# Design review: an antibody Fv against a Vagococcus DUF2922 protein

The starting design was an antibody Fv of 238 residues, modelled against a DUF2922 domain-containing protein from Vagococcus.

Target sequence: MKKLRMVFLNADGKKVTFNQTNCHQELTGEVVKGFMDGVAALKLISKDGILQYELPQSADYVETIVTELF

Starting design: VH: EVQLVESGAEVKKPGASVKVSCKASGYTFTSALMHWVRQAPGQRLEWMGWIFVVNGFTKYSQKFQDRVTITRDTSASTAYMELSSLRSEDTAIYYCARDRGFFEIDDEYNLIFTIAYWGQGTLVTVSS VL: QSALTQPASVSGSPGQSITISCTGTSSDVGNLDDVSWFQQHPGKAPKLMLYDVSNRPSGVSSRFSGSKSGNTASLTISGLQAEDEADYYCSSNDGLFEFVFGGGTKLTVL

Here is the predicted structure of the unmutated complex.
Amino acid sequence: MKKLRMVFLNADGKKVTFNQTNCHQELTGEVVKGFMDGVAALKLISKDGILQYELPQSADYVETIVTELF
Amino acid sequence: EVQLVESGAEVKKPGASVKVSCKASGYTFTSALMHWVRQAPGQRLEWMGWIFVVNGFTKYSQKFQDRVTITRDTSASTAYMELSSLRSEDTAIYYCARDRGFFEIDDEYNLIFTIAYWGQGTLVTVSS
Amino acid sequence: QSALTQPASVSGSPGQSITISCTGTSSDVGNLDDVSWFQQHPGKAPKLMLYDVSNRPSGVSSRFSGSKSGNTASLTISGLQAEDEADYYCSSNDGLFEFVFGGGTKLTVL
Repeated sequence: MKKLRMVFLNADGKKVTFNQTNCHQELTGEVVKGFMDGVAALKLISKDGILQYELPQSADYVETIVTELF
Repeated sequence: EVQLVESGAEVKKPGASVKVSCKASGYTFTSALMHWVRQAPGQRLEWMGWIFVVNGFTKYSQKFQDRVTITRDTSASTAYMELSSLRSEDTAIYYCARDRGFFEIDDEYNLIFTIAYWGQGTLVTVSS
Repeated sequence: QSALTQPASVSGSPGQSITISCTGTSSDVGNLDDVSWFQQHPGKAPKLMLYDVSNRPSGVSSRFSGSKSGNTASLTISGLQAEDEADYYCSSNDGLFEFVFGGGTKLTVL
């Protein structure tokens, strides 16, 4: 199952990420971007005085495939 | 104290539209998602959509996306749900509901979304 | 197609414990990673009883507890009281974008 990875820049320009492991699997870029823009507009989360999730950067679905060799 | 007060009951004819209002108080209106949920008589609850109050971005249930419009007026601390092309099957109680706490994160860093604070409900009756 | 299945009714006597199940039927929504439970008395709005499987909001009696095993979440009400007679709904979501409710369970206190 693919997880939704949403990458933002914080106020210091460092990447911060939400990972949604149980998320709808066929979201469009428009819907995800609109959600991320809403998150950024809230300006509600700081860590050590640095506003997080401030600038949407990217989003993708990530799938990890593990092939056991023994 | 969080309060959500909805507009009064409505009687509509098939083919009309209805717009239900939901006035919020007791919290910063723009800081949370607002959901709309309906319940036909004797039926389960049905989620219709949510709005990011801060910027007006909406997500609608696939079932309702062609007929529902959710809006808000931040200066009035009021959310709206409009349902068009009404049919008798749309007879229901329509609830607005606020999310419990935006940006709650579980132990695996997923966002948690919880429909928590409910308005009193607005009965919309669709009859000829 | 509902993603969440509940028994239509359960019953118990005052003082007993009962459990209401909620079973997922879809991997997109029914994974039950974020399950809420609602109590609804006739003519009233739903009331949140549990969220994120087992968390109780302020003001909800400790008689209400929640758990999950596999694709089944459970609401347990201990020490049943007459006031517990109501409809109970589970709900889940797919991480923001689609919310679903179970069909509801009518609890009768005999």

Numbering is sequential along each chain. Heavy-chain Trp50, Phe52, Val54 and Phe57 in CDR-H2 covered a largely hydrophobic helix face running from target Val31 to Leu42. CDR-H3 shared that surface and reached the strand around target Phe18, while the light chain met the polar loop at target Asn22 to His24 and extended to Phe35.

Every structure and binding outcome here is a prediction, with no experimental measurement behind it. Each design was made from the working design, the best so far.

## Heavy-chain Phe57 to Leu, Phe102 to Lys and Phe103 to Ile

The mutant combining heavy-chain Phe57 to Leu, Phe102 to Lys and Phe103 to Ile was predicted to be affinity-reducing. Leu57 kept target Gly34 but lost Val31 and Phe35, Lys102 found no stable partner, and Ile103 retained only target Leu42 and Leu44. Reduced hydrophobic coverage was the likely cause, though no substitution could be singled out.

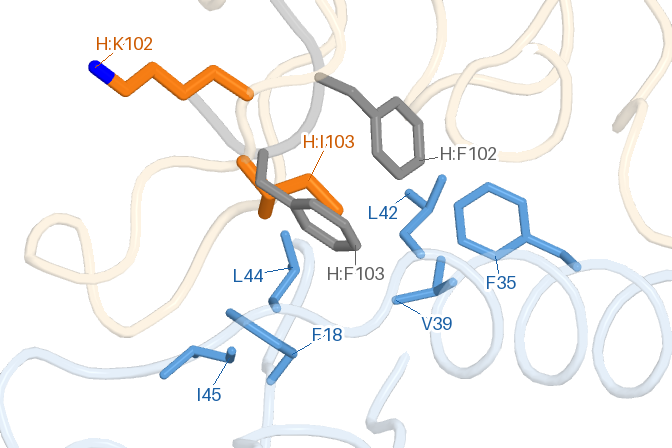
Heavy-chain Phe103 to Ile and Phe102 to Lys, with old side chains gray, new ones orange, and target residues including Phe18, Val39 and Leu42 blue. Here and below, any dashes link polar atoms that lie close in one sampled model; the text follows the consensus of the predictions, so the two can differ.

## Light-chain Asp94 to Arg

For the light-chain Asp94 to Arg variant, predicted binding was on par with the working design, which was retained. In CDR-L3, Arg94 still lay against target Cys23 and His24 but gave up the hydrogen bonds to His24, which seemed dispensable in this background.

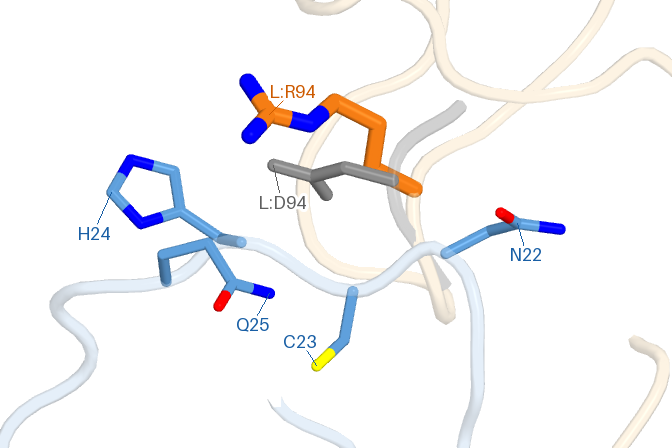
Light-chain Asp94 to Arg beside target Asn22, Cys23, His24 and Gln25.

## Heavy-chain Phe52 to Ile and Phe103 to Ile, light-chain Gly95 to Ser

With heavy-chain Phe52 to Ile, heavy-chain Phe103 to Ile and light-chain Gly95 to Ser, the Fv was predicted to bind less tightly. Ile52 no longer reached target Phe35 or Val39, and Ile103 met only target Ile45. Ser95 added contact with target Cys23, while neighbouring light-chain Asp94 lost its hydrogen bonds to target His24. Branched side chains may have covered the helix less well than rings, but the effects were not separated.

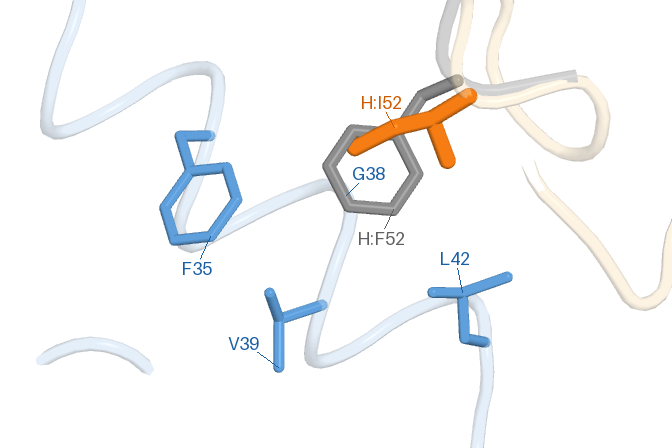
Heavy-chain Phe52 to Ile with target Phe35, Gly38, Val39 and Leu42.

## Light-chain Asp94 to Phe

The modelled grip of the light-chain Asp94 to Phe variant neither tightened nor loosened, and the substitution was not kept. The ring rested on target Cys23 and His24 without aspartate's hydrogen bonds. CDR-H3 also lost bonds to target Gln20 and Thr21, perhaps partly offset by a new one from light-chain Asn31 to target Asn22.

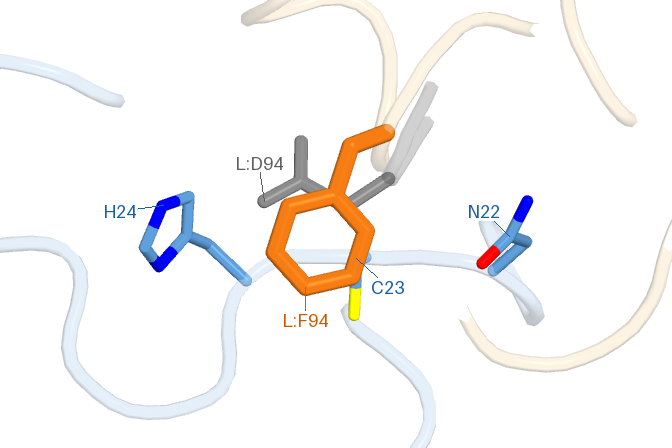
Light-chain Asp94 to Phe beside target Asn22, Cys23 and His24.

## Heavy-chain Phe52 to Met, Phe102 to Tyr and Phe103 to Asp

Computed affinity for heavy-chain Phe52 to Met, Phe102 to Tyr and Phe103 to Asp showed a decline from the working design. The complex could not be modelled reliably, so the new contacts were unknown. Each phenylalanine had touched target Val39 and Leu42. A carboxylate would be costly to bury there, although the other substitutions may also have contributed.

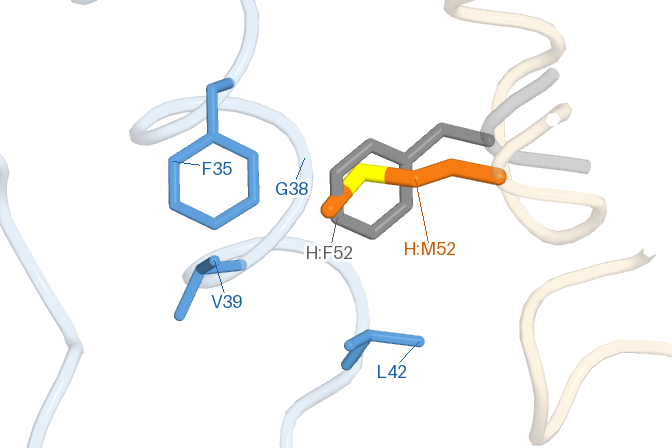
Heavy-chain Phe52 to Met with target Phe35, Gly38, Val39 and Leu42.

## Heavy-chain Trp50 to Glu

The heavy-chain Trp50 to Glu mutant was classed by prediction as affinity-reducing. Tryptophan had leaned on target Phe35, and without it no dependable binding arrangement emerged. A smaller, charged side chain was probably a poor partner for that aromatic ring.

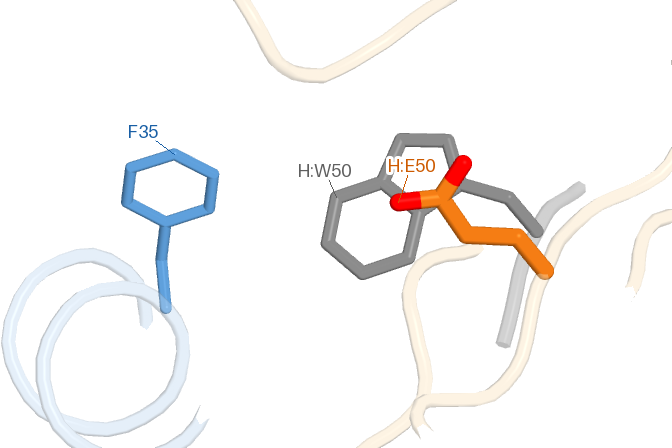
Heavy-chain Trp50 to Glu with target Phe35.

## Heavy-chain Val54 to Tyr

The heavy-chain Val54 to Tyr variant was assessed next, and its predicted binding was weaker than the working design's. Valine had fitted against target Ala41 and Leu42. Tyrosine may have been too bulky so near the helix, but the variant's placement was too uncertain to confirm this.

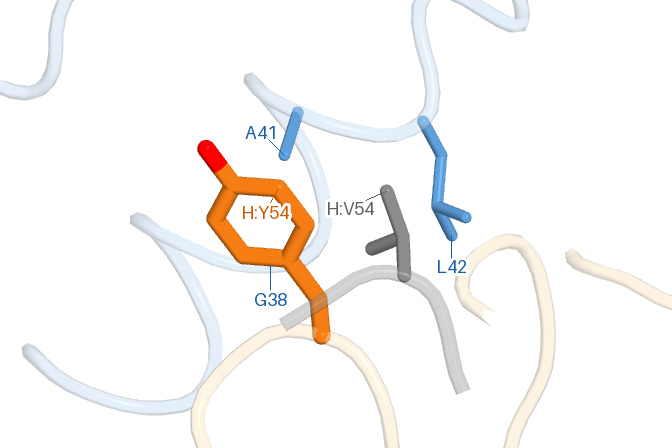
Heavy-chain Val54 to Tyr with target Gly38, Ala41 and Leu42.

## Heavy-chain Tyr109 to Phe

With heavy-chain Tyr109 to Phe, the Fv was predicted to bind more tightly, and this became the working design. The CDR-H3 tyrosine had only grazed target Asn19, and phenylalanine brushed Phe18, Asn19 and Gln20. Elsewhere, light-chain Gly95 took over from Asp94 in pairing with the backbone of target His24. Removing the hydroxyl may have let the loops settle differently, but such faint direct contacts did not explain the gain.

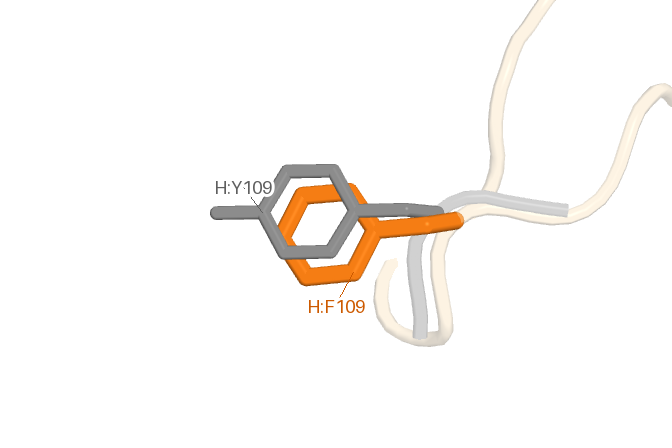
Heavy-chain Tyr109 to Phe, with no target residue near enough to be drawn.

## Light-chain Asp94 to Arg, with heavy-chain Phe109 in place

The predicted grip of the light-chain Asp94 to Arg variant loosened sharply. Aspartate had hydrogen-bonded to both the backbone and side chain of target His24, whereas arginine merely lay against Cys23 and His24. Light-chain Gly95 lost its bond to that histidine too. The same substitution had been neutral earlier, suggesting that the Phe109 design relied more on this polar network.

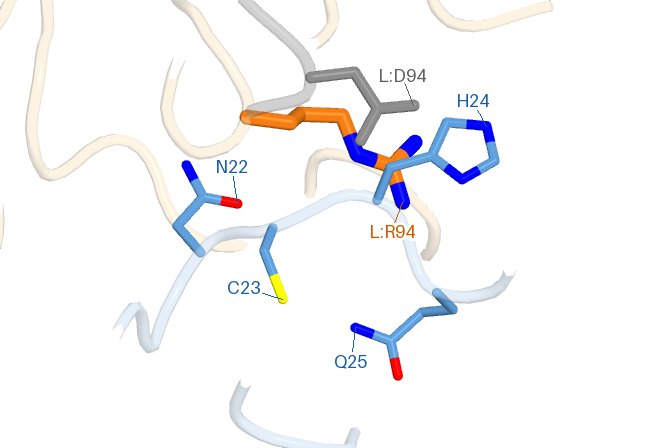
Light-chain Asp94 to Arg near target Asn22, Cys23, His24 and Gln25.

## Light-chain Asp34 to Phe

The light-chain Asp34 to Phe mutant was predicted to be strongly affinity-reducing. In CDR-L1, aspartate had hardly reached target Asn22, while the ring pressed against it. Light-chain Asn93 lost its hydrogen bond to that residue, and heavy-chain Trp50 parted from target Phe35. Nonpolar bulk beside the polar loop probably disrupted more than it added.

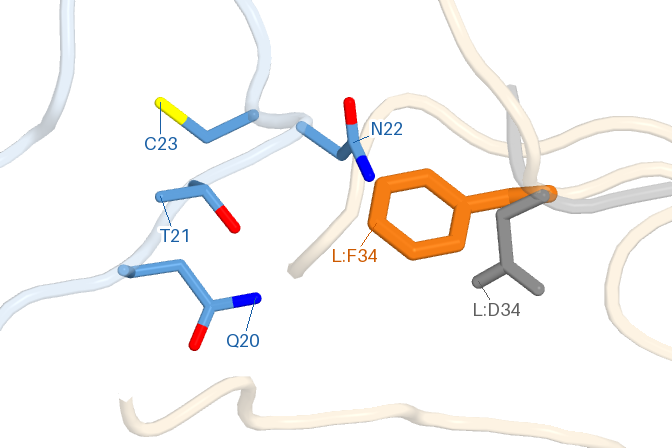
Light-chain Asp34 to Phe by target Gln20 to Cys23, with the old binder overlaid on the new pose.

## Heavy-chain Val54 to Tyr, with heavy-chain Phe109 in place

When heavy-chain Val54 to Tyr was assessed in this background, computed binding was far weaker than the working design's. Valine had still sat against target Ala41 and Leu42, and tyrosine again yielded no trustworthy complex. The repeat supported the inference that space here was limited.

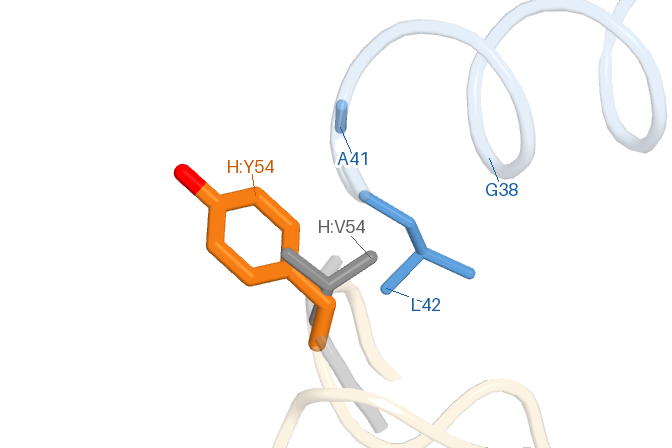
Heavy-chain Val54 to Tyr near target Gly38, Ala41 and Leu42.

## Light-chain Gly95 to Asn

With light-chain Gly95 to Asn, the Fv was expected to bind far less tightly. Glycine's backbone had bonded to target Asn22 and His24. Asparagine touched target Gln20 and Asn22 and bonded to the latter's backbone, but lost the His24 link. Heavy-chain Leu111 also lost its bond to target Gln20. Glycine probably allowed a close backbone approach that a side chain disturbed.

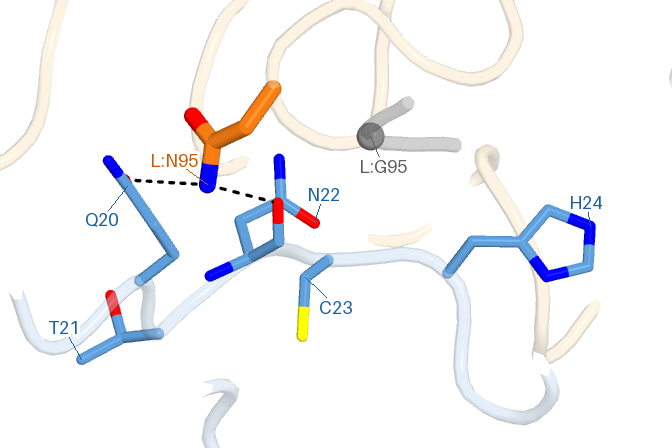
Light-chain Gly95 to Asn alongside target Gln20 to His24.

## Heavy-chain Asp99 to Pro and Phe103 to Tyr, light-chain Asp33 to Tyr

Combining heavy-chain Asp99 to Pro, heavy-chain Phe103 to Tyr and light-chain Asp33 to Tyr tightened the predicted grip, and all three joined heavy-chain Phe109 in the working design. Phe103 had by then touched only target Leu42, whereas Tyr103 lay against target Leu44 and Ile45. Tyr33 replaced a marginal contact at target Asn22 with a fuller one at Thr21.

Neither Asp99 nor Pro99 held a steady target contact, so any effect there was presumably indirect, perhaps through stiffening CDR-H3. Heavy-chain Phe109 also gained a backbone hydrogen bond with target Asn19. The improvement could be credited only to the set.

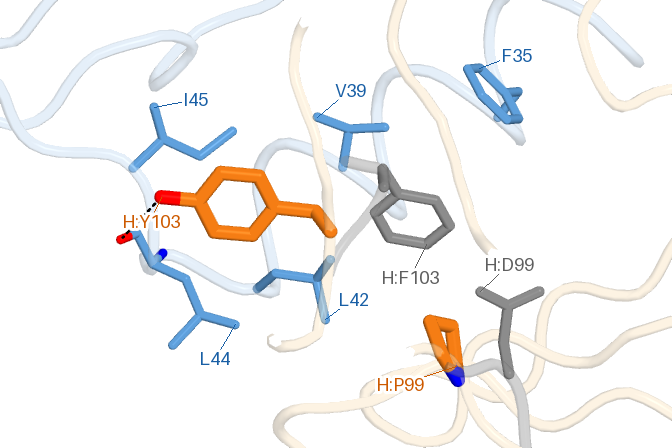
Heavy-chain Phe103 to Tyr and Asp99 to Pro with target Phe35, Val39, Leu42, Leu44 and Ile45.

## Heavy-chain Phe109 to Tyr and Asn110 to Asp, light-chain Asp94 to Phe

Predicted affinity for heavy-chain Phe109 to Tyr, heavy-chain Asn110 to Asp and light-chain Asp94 to Phe showed a steep decline from the working design. These positions lost their hydrogen bonds to target Asn19, Thr21 and His24, respectively. The Fv shifted, and new contacts, including heavy-chain Glu108 with target Tyr53, apparently could not compensate. Weakening several polar anchors together was a plausible cause.

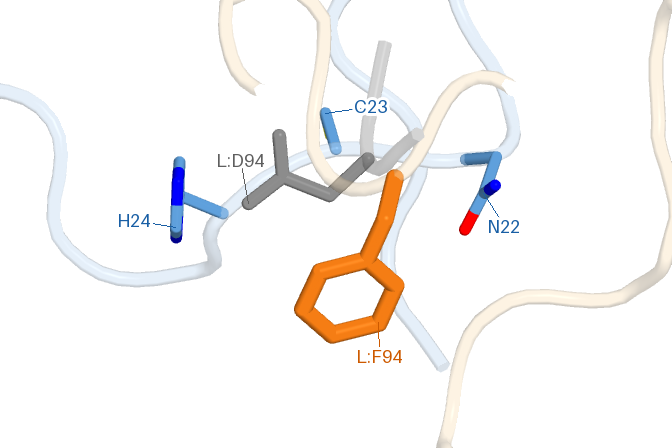
Light-chain Asp94 to Phe near target Asn22, Cys23 and His24.

## Light-chain Asp94 to Ala

The light-chain Asp94 to Ala mutant was computed to be strongly affinity-reducing. Alanine only skimmed target Asn22 and His24, with none of aspartate's hydrogen bonds, and light-chain Gly95 lost its bond to target Gln20. Since alanine is small, missing interactions were a likelier explanation than crowding.

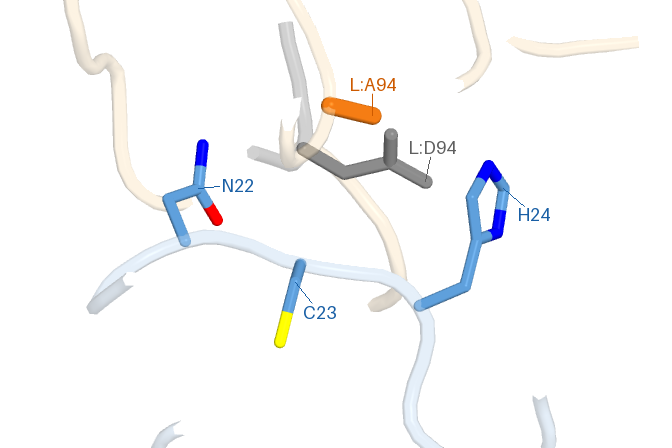
Light-chain Asp94 to Ala beside target Asn22, Cys23 and His24.

## Light-chain Asp94 to Tyr

For the light-chain Asp94 to Tyr variant, predicted binding was far weaker than the working design's. Tyrosine stayed against target His24 without hydrogen-bonding to it, and the bond from light-chain Gly95 to target Gln20 again disappeared. Aromatic contact seemed unable to replace aspartate's polar fit in this background.

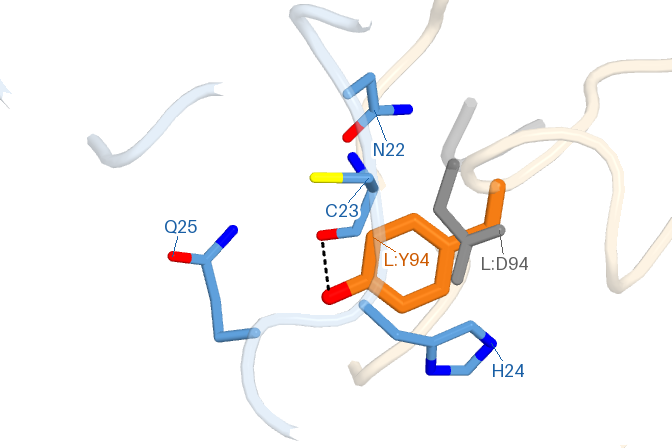
Light-chain Asp94 to Tyr beside target Asn22, Cys23, His24 and Gln25.

## The final design and what the target favors

The best design carried heavy-chain Asp99 to Pro, Phe103 to Tyr and Tyr109 to Phe, with light-chain Asp33 to Tyr. It was predicted to bind far better than the start, and its interface was modelled with confidence.

Final design: VH: EVQLVESGAEVKKPGASVKVSCKASGYTFTSALMHWVRQAPGQRLEWMGWIFVVNGFTKYSQKFQDRVTITRDTSASTAYMELSSLRSEDTAIYYCARPRGFYEIDDEFNLIFTIAYWGQGTLVTVSS VL: QSALTQPASVSGSPGQSITISCTGTSSDVGNLYDVSWFQQHPGKAPKLMLYDVSNRPSGVSSRFSGSKSGNTASLTISGLQAEDEADYYCSSNDGLFEFVFGGGTKLTVL

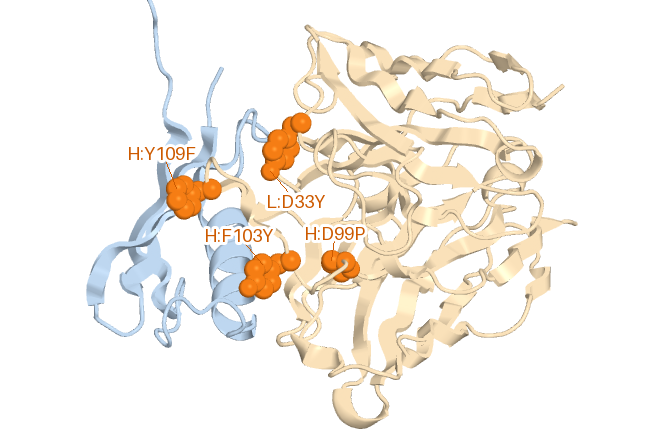
The whole final complex, with the target pale blue, the binder pale orange and side chains that differ from the start as orange spheres.

The predictions favored broad hydrophobic cover over target Phe35, Val39 and Leu42 and the adjoining Leu44 and Ile45. Heavy-chain aromatics at 50, 52, 57, 102, 103 and 113 supplied it, helped by heavy-chain Leu111 and light-chain Leu96 and Phe97. Designs that traded rings there for aliphatic or charged side chains fared worse, although only Trp50 was changed alone. At heavy-chain 54, compact valine was preferred to tyrosine.

Along target Asn19 to His24, the predictions favored preserving the hydrogen bonds of heavy-chain Asn110 and Leu111, with phenylalanine at heavy-chain 109, aspartate at light-chain 94 and glycine at light-chain 95. Heavy-chain Pro99 and Tyr103 and light-chain Tyr33 were supported as a group. The predictions argued against a bulky ring at light-chain 34 and against replacing light-chain Asp94, whose early tolerance of substitution did not carry over to the improved designs.